# Fitting a Helical Minibinder to a Beta Sheet

How can a pair of helices cover a beta sheet on which oily, polar and charged side chains lie close together? Burying nonpolar surface is favorable, but a polar group stripped of water needs a new partner. That is the problem posed by our target, the Activator of Hsp90 ATPase homologue 1/2-like C-terminal domain-containing protein from Actinomycetes.

Target sequence: MPSTRVRRTLRAPRERVFRALTDPEAIATWRVPSGMAGAVHEYDARVGGRFRVSLTYDSPDRTGKSGAHTDTYHGYFAQIVPNERVVEVLEFETDDPTMRGEMTMSITLRNTDGGTALTAEHSGLPPGVDPVDNELGWNEALDRLALLVENP

Starting binder, 67 residues: QEESFNLETFPNIFEFILEENGGGSLSEQEKKNFRQLFDVMLERFKSPEAQKKIKELRKKYEDILSQ

Folding the sequences together gives this model.
């Protein structure tokens, strides 16, 4: 059922990691693929709360594809378990039929020796999303999350 | 933004979480979250058709959510 899964061990307590999952300023910093910048329009991190986030390419020549320089998604939080889990239901704002449809994303946090084991799972990826590219993008975002939450 | 929540896909969310739990049960916090989500959806989608559908979904999952 899940379409992709990415894992990361973070040298930070679950509470710090969870705060970064639920803070719109943190989301705009870490939850972006390489070469893009994030703008958070709405991020109401409570059960049933809405979110809307735009990802904008850093370079104008990255727009060789037809369409906008910006990828926007929106959705709502289906589950929020403090320090343990965030589940989102989201979709791209798009006219491309291969990118339409709701997908589900779950981030689960578990305590480990010296930190937090994070698992990100996606289900229902649109046909136009290559699962390998999705995993690579999430690994790049998780690199930024690690920088944000890990104290030297 | 009102159509971002698809009532027809709500059962998929429920089944996704159950599968993540290894086919087991929901935790007490997860049950509370689903009850809260139903309340939010009833507040957000006011049409009689949406109200009826949301209440039918809540009833369908009532046994699991009350365990």
């Amino acid at each position: 059922m899940p379409s992709t899964r990415v894992r990361r061990t973070l040298r930070a307590p679950r509470e710090r990691v969870f705060r970064a999952l639920t803070d719109p300023e943190a989301i705009a910093t870490w939850r972006v693929p390489s070469g893009m910048a994030g703008a958070v329009h709405e991020y109401d991190a409570r059960v049933g709360g809405r979110f809307r986030v735009s990802l904008t390419y850093d370079s104008p020549d990255r727009t060789g594809k037809s369409g906008a320089h910006t990828d926007t998604y929106h959705g709502y939080f289906a589950q929020i378990v403090p320090n343990e889990r965030v589940v989102e239901v989201l979709e791209f704002e798009t006219d491309d039929p291969t990118m339409r449809g709701e997908m589900t994303m779950s981030i689960t946090l578990r305590n480990t020796d010296g930190g937090t084991a994070l698992t990100a799972e996606h289900s229902g990826l649109p046909p136009g999303v290559d699962p390998v590219d999705n995993e690579l993008g999430w690994n790049e975002a998780l690199d930024r999350l690690a920088l944000l939450v890990e104290n030297p | 933004q009102e159509e971002s929540f698809n009532l027809e896909t709500f059962p998929n969310i429920f089944e996704f979480i159950l599968e993540e739990n290894g086919g087991g049960s929901l935790s007490e916090q997860e049950k509370k979250n689903f009850r809260q989500l139903f309340d939010v959806m009833l507040e957000r989608f006011k049409s009689p058709e949406a109200q009826k559908k949301i209440k039918e979904l809540r009833k369908k999952y009532e046994d699991i959510l009350s365990q």

All structures and outcomes here are computed predictions, and none has been measured. Each trial makes one or more swaps in the parent, meaning the best binder so far, and the parent changes only when a variant beats it.

## 1. N33W

Q: Binder Asn33, on helix 2, rests against target Val47 and Gln79 and hydrogen-bonds to the Ile80 backbone. Does N33W affect binding?

A: It seems to: predicted binding weakens sharply. The variant has no reliable bound position, probably because tryptophan is too bulky and cannot reproduce the amide's hydrogen bond.

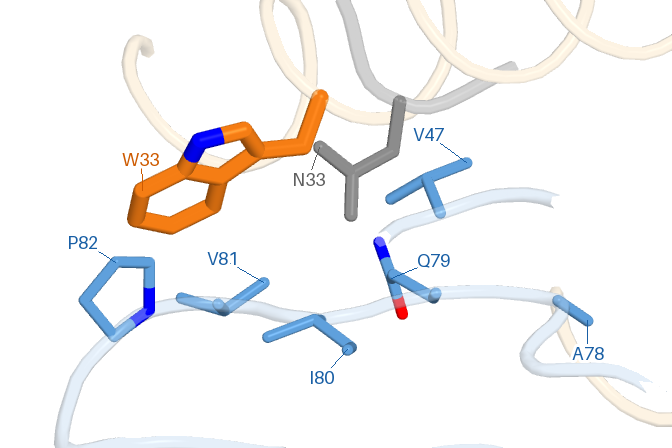
N33W, with the old side chain gray, the new one orange, and target residues including Val47, Gln79 and Ile80 blue. Dashes in these pictures mark polar contacts in a single prediction; some don't hold up in repeat predictions, and the text doesn't count them.

## 2. S4N

Q: Binder Ser4, on helix 1, only grazes target His74, Tyr76, Glu91 and Glu102. Does S4N compromise binding?

A: No, modelled binding is intact. Asparagine reaches target Arg50, but this peripheral contact apparently adds little.

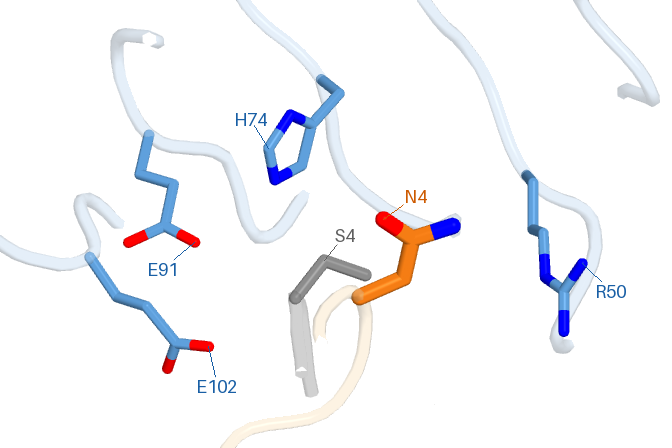
S4N beside target Arg50, His74, Glu91 and Glu102.

## 3. F5M and F34L

Q: Binder Phe5, on helix 1, touches target Tyr76, while binder Phe34, on helix 2, touches target Gln79. Do F5M and F34L together strengthen binding?

A: No, predicted binding stays about the same. Methionine keeps the Tyr76 contact, while leucine makes no lasting contact with the target. These nonpolar replacements seem to stand in adequately for the rings.

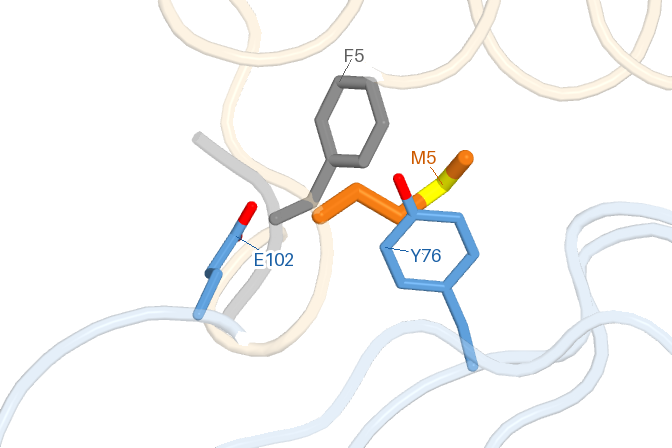
F5M beside target Tyr76 and Glu102.

## 4. F16R

Q: Binder Phe16, on helix 1, lies across target Thr104, Ser106, Glu121 and Ser123. Is F16R predicted to strengthen or weaken binding?

A: It is predicted to weaken it. Arginine hydrogen-bonds to target Ser123 but loses the broad packing. Although this patch is polar, covering it with a flat ring appears more valuable.

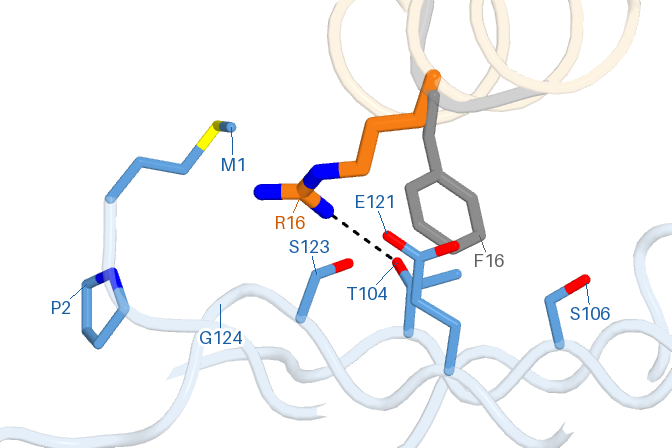
F16R near target Thr104, Ser106, Glu121 and Ser123.

## 5. E20R

Q: Binder Glu20, on helix 1, forms a salt bridge with target Arg85 and a hydrogen bond with Ser106, but sits near the target's negative Glu121. Would E20R be preferred over the parent?

A: No, neither is predicted to bind better. Arginine pairs with target Glu121 but approaches the target's positive Arg5, and binder Asn21 loses its hydrogen bond to target Arg85. Either charge meets both attraction and repulsion, which may explain the tie.

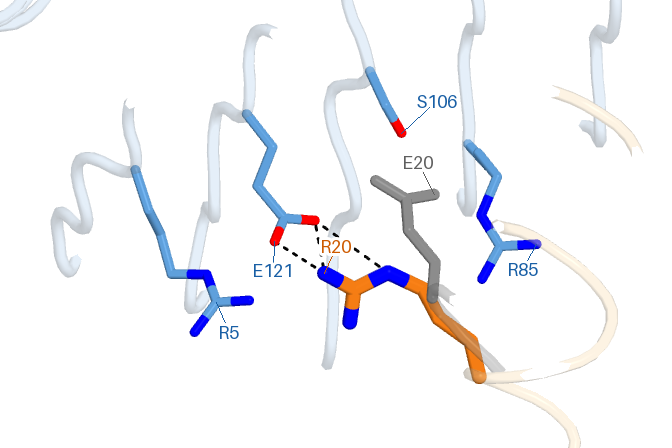
E20R among target Arg5, Arg85, Ser106 and Glu121.

## 6. E30N

Q: Binder Glu30, on helix 2, meets target Gln79 through packing and a backbone hydrogen bond, and forms a salt bridge with target Arg85. Does E30N change how well the binder holds on?

A: It appears to: computed binding is far weaker. No dependable pose emerges. Shorter and uncharged, asparagine cannot keep the salt bridge, which may help position this helix.

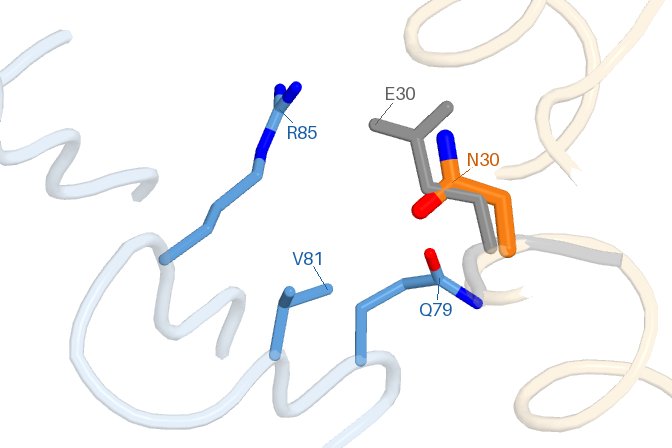
E30N near target Gln79, Val81 and Arg85.

## 7. N33H

Q: Return to binder Asn33, tucked against target Val47 and Gln79 and bonded to the Ile80 backbone. Does N33H compromise binding?

A: Yes, predicted binding is severely compromised, and the binder's placement becomes uncertain. Histidine is polar and smaller than tryptophan, so the site probably depends on asparagine's particular size and bonding geometry.

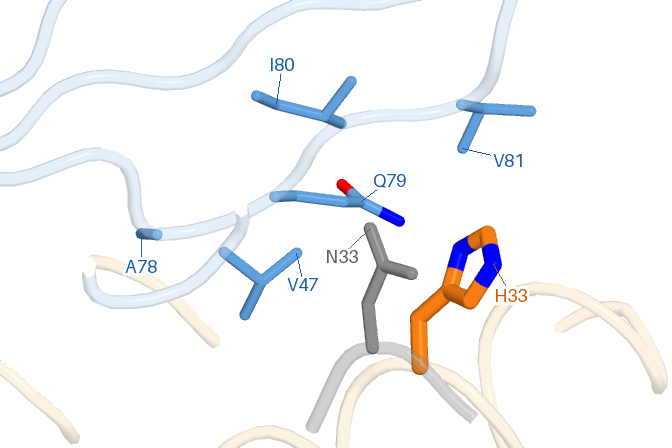
N33H beside target Val47, Gln79 and Ile80.

## 8. I17Y

Q: Binder Ile17, on helix 1, leans on target Gln79. Does I17Y strengthen binding?

A: No, modelled binding gets much weaker. With no trustworthy pose, new contacts cannot be assigned, but tyrosine's long ring plausibly lacks room between helix and sheet.

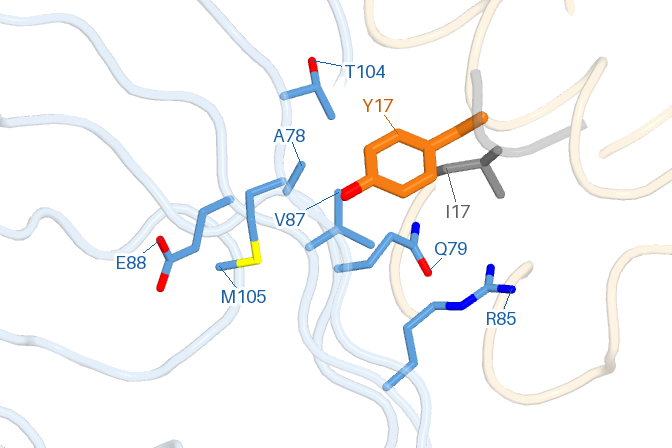
The I17Y variant laid onto the parent's pose, near target Gln79, Arg85 and Val87.

## 9. F34H

Q: Binder Phe34 sets its ring against target Gln79. Should we expect F34H to strengthen or weaken binding?

A: The prediction is weaker binding, without a well-defined pose. Since leucine is tolerated here alongside F5M, the trouble may be histidine's polarity.

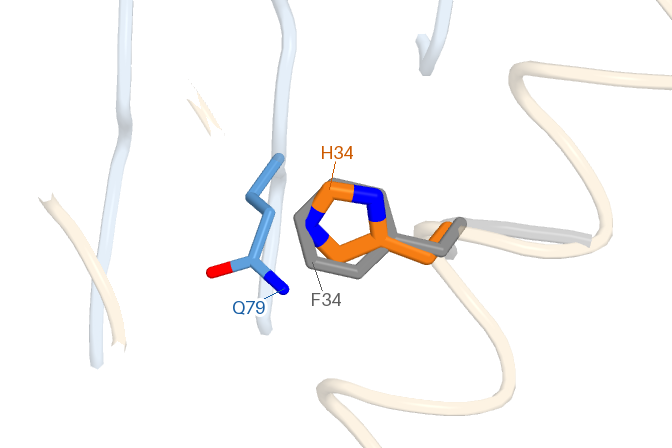
F34H beside target Gln79.

## 10. M41F

Q: Binder Met41, on helix 2, has no consistent contact with the target. Would M41F be preferred over the parent?

A: Yes, it is predicted to bind better, and it becomes the parent. Phenylalanine reaches target Tyr76, which binder Phe5 relinquishes. Binder Thr9 and Ile17 also gain contacts with target Val89 and Val87, respectively. A rigid ring likely offers the tyrosine a better surface than flexible methionine does.

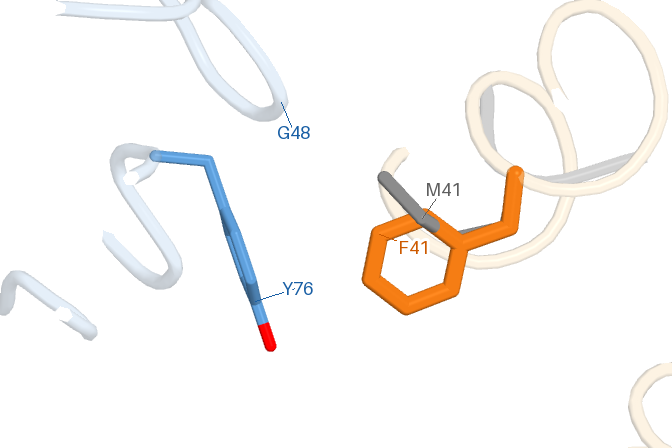
M41F near target Gly48 and Tyr76.

## 11. E20S and F41L

Q: Binder Glu20 contacts target Arg85, Ser106 and Glu121, and binder Phe41 now meets target Tyr76. Do E20S and F41L together affect binding?

A: They seem to: predicted binding weakens. Serine hydrogen-bonds to target Glu121 but gives up the salt bridge, and leucine fails to hold Tyr76. Either loss could be responsible.

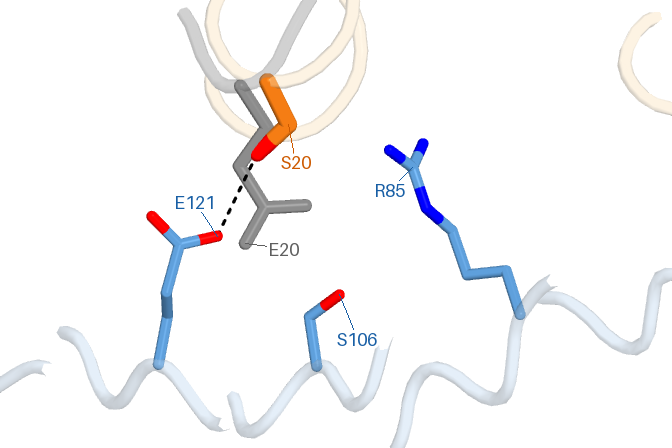
E20S among target Arg85, Ser106 and Glu121.

## 12. I13A and I17V

Q: On helix 1, binder Ile13 presses on target Ala78 and Val89, and binder Ile17 on target Gln79 and Val87. Do I13A and I17V together compromise binding?

A: They don't; they greatly strengthen predicted binding, and both join M41F in the parent. Alanine only brushes the sheet, while valine retains target Val87. Binder Phe5 gains packing against target Tyr76, Val89 and Leu90, although binder Thr9 loses its hydrogen bond to target Glu102. Smaller side chains may let the helix settle more snugly, but neither swap can be credited alone.

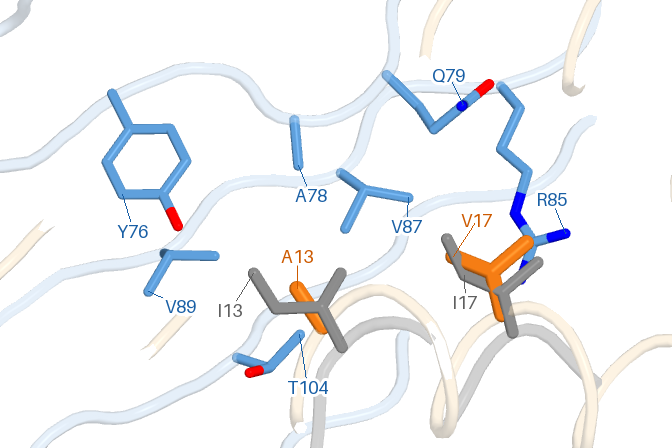
I13A and I17V facing target Ala78, Gln79, Val87 and Val89.

## 13. F16L

Q: In this parent, binder Phe16 covers target Thr104, Ser106 and Ser123. Does F16L strengthen binding?

A: No, computed binding gets far weaker. Leucine reaches only Thr104. Farther away, binder Phe5 leaves target Val89 and Leu90, and binder Glu2 loses a salt bridge with target Arg50. Together with F16R, this suggests that the ring's breadth matters and that nonpolar character alone is insufficient.

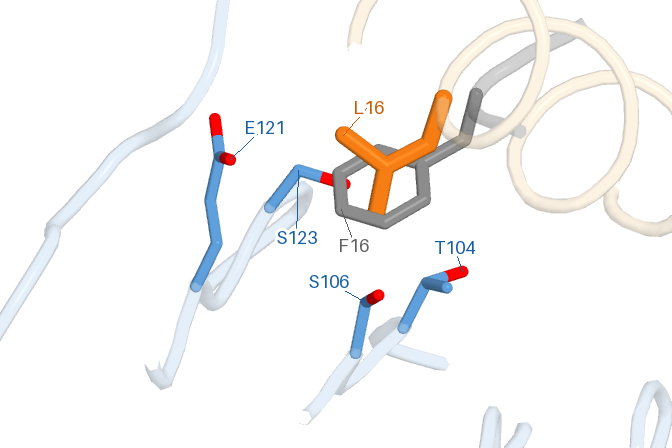
F16L near target Thr104, Ser106 and Ser123.

## 14. V17T

Q: Binder Val17 sits against target Val87. Is V17T predicted to strengthen or weaken binding?

A: It is predicted to weaken it. Threonine only skims target Gln79, Arg85 and Val87. It resembles valine in shape but trades a methyl for a hydroxyl, probably a poor match for a nonpolar partner.

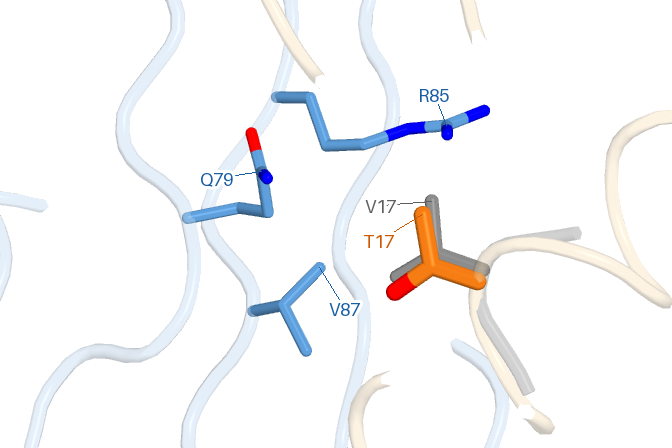
V17T beside target Gln79, Arg85 and Val87.

## 15. Q29I

Q: Binder Gln29, on helix 2, touches target Val81. Would Q29I be preferred over the parent?

A: No, neither has a predicted advantage. Isoleucine keeps the same contact, and binder Asn33 gains a hydrogen bond to target Gln79. Glutamine's methylene groups may already supply the packing available here.

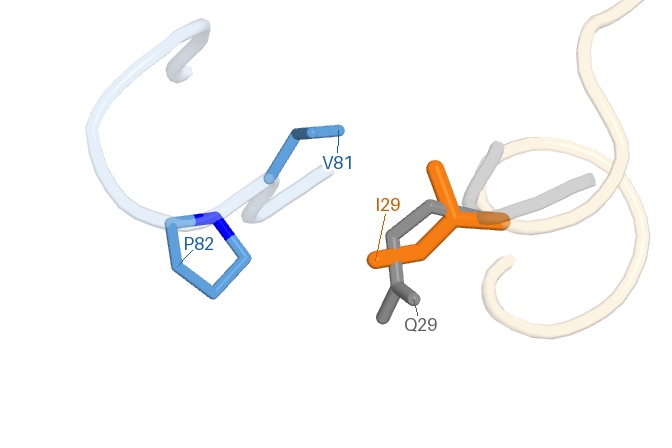
Q29I beside target Val81 and Pro82.

## 16. F10V and F34I

Q: Binder Phe10, on helix 1, scarcely reaches target Tyr76, while binder Phe34 rests on target Gln79. Do F10V and F34I together affect binding?

A: They seem to: predicted binding falls steeply. Both new side chains only graze those partners. Despite some new contacts elsewhere, binder Phe5 again loses target Val89 and Leu90. Replacing two rings with smaller, beta-branched side chains might disturb the binder's own packing, but the contacts do not reveal which swap is responsible.

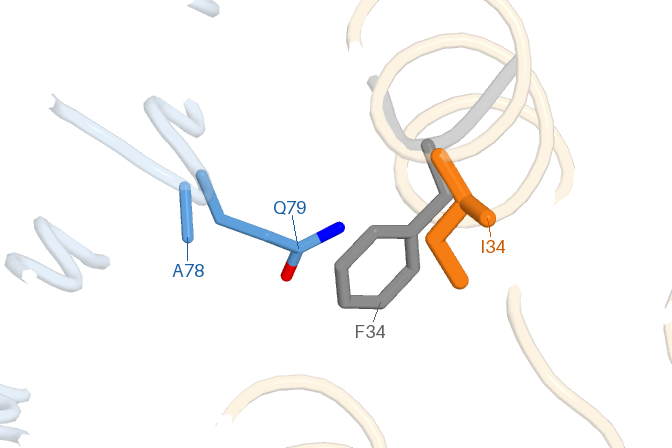
F34I near target Ala78 and Gln79.

## What this target wants

The best design overall comes from trial 12. It carries I13A, I17V and M41F and is predicted to bind far better than the starting binder.

Final sequence: QEESFNLETFPNAFEFVLEENGGGSLSEQEKKNFRQLFDVFLERFKSPEAQKKIKELRKKYEDILSQ

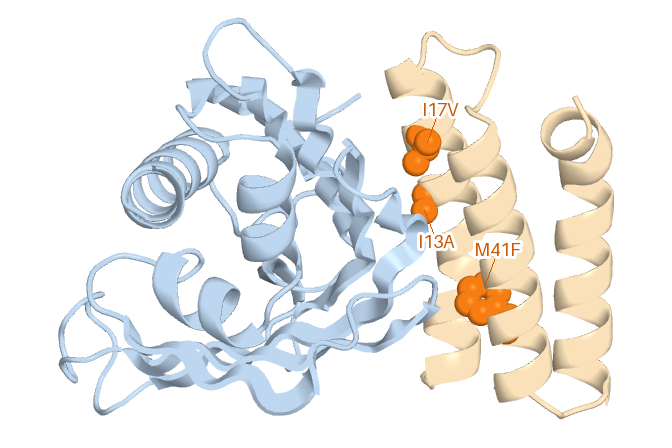
The final complex, with the target pale blue, the binder pale orange, and the side chains changed by I13A, I17V and M41F as orange spheres.

On binder helix 1, the predictions favor a broad aromatic ring at position 16, over target Thr104, Ser106 and Ser123. They also favor the small nonpolar pair Ala13 and Val17, with which binder Phe5 spreads across target Tyr76, Val89 and Leu90.

On binder helix 2, they favor Glu30 to pair with target Arg85, Asn33 to bond to the backbone of target Ile80, and Phe41 to meet target Tyr76. Binder positions 4, 20 and 29 each accept a different side chain with little predicted change.

The predictions argue against rings at binder position 33, asparagine at 30, arginine or leucine at 16, bulk or polarity at 17, histidine at 34, and the pairs E20S with F41L and F10V with F34I. Overall, they favor keeping the precise polar anchors, using rings where there is surface to cover, and staying small where helix and sheet come close.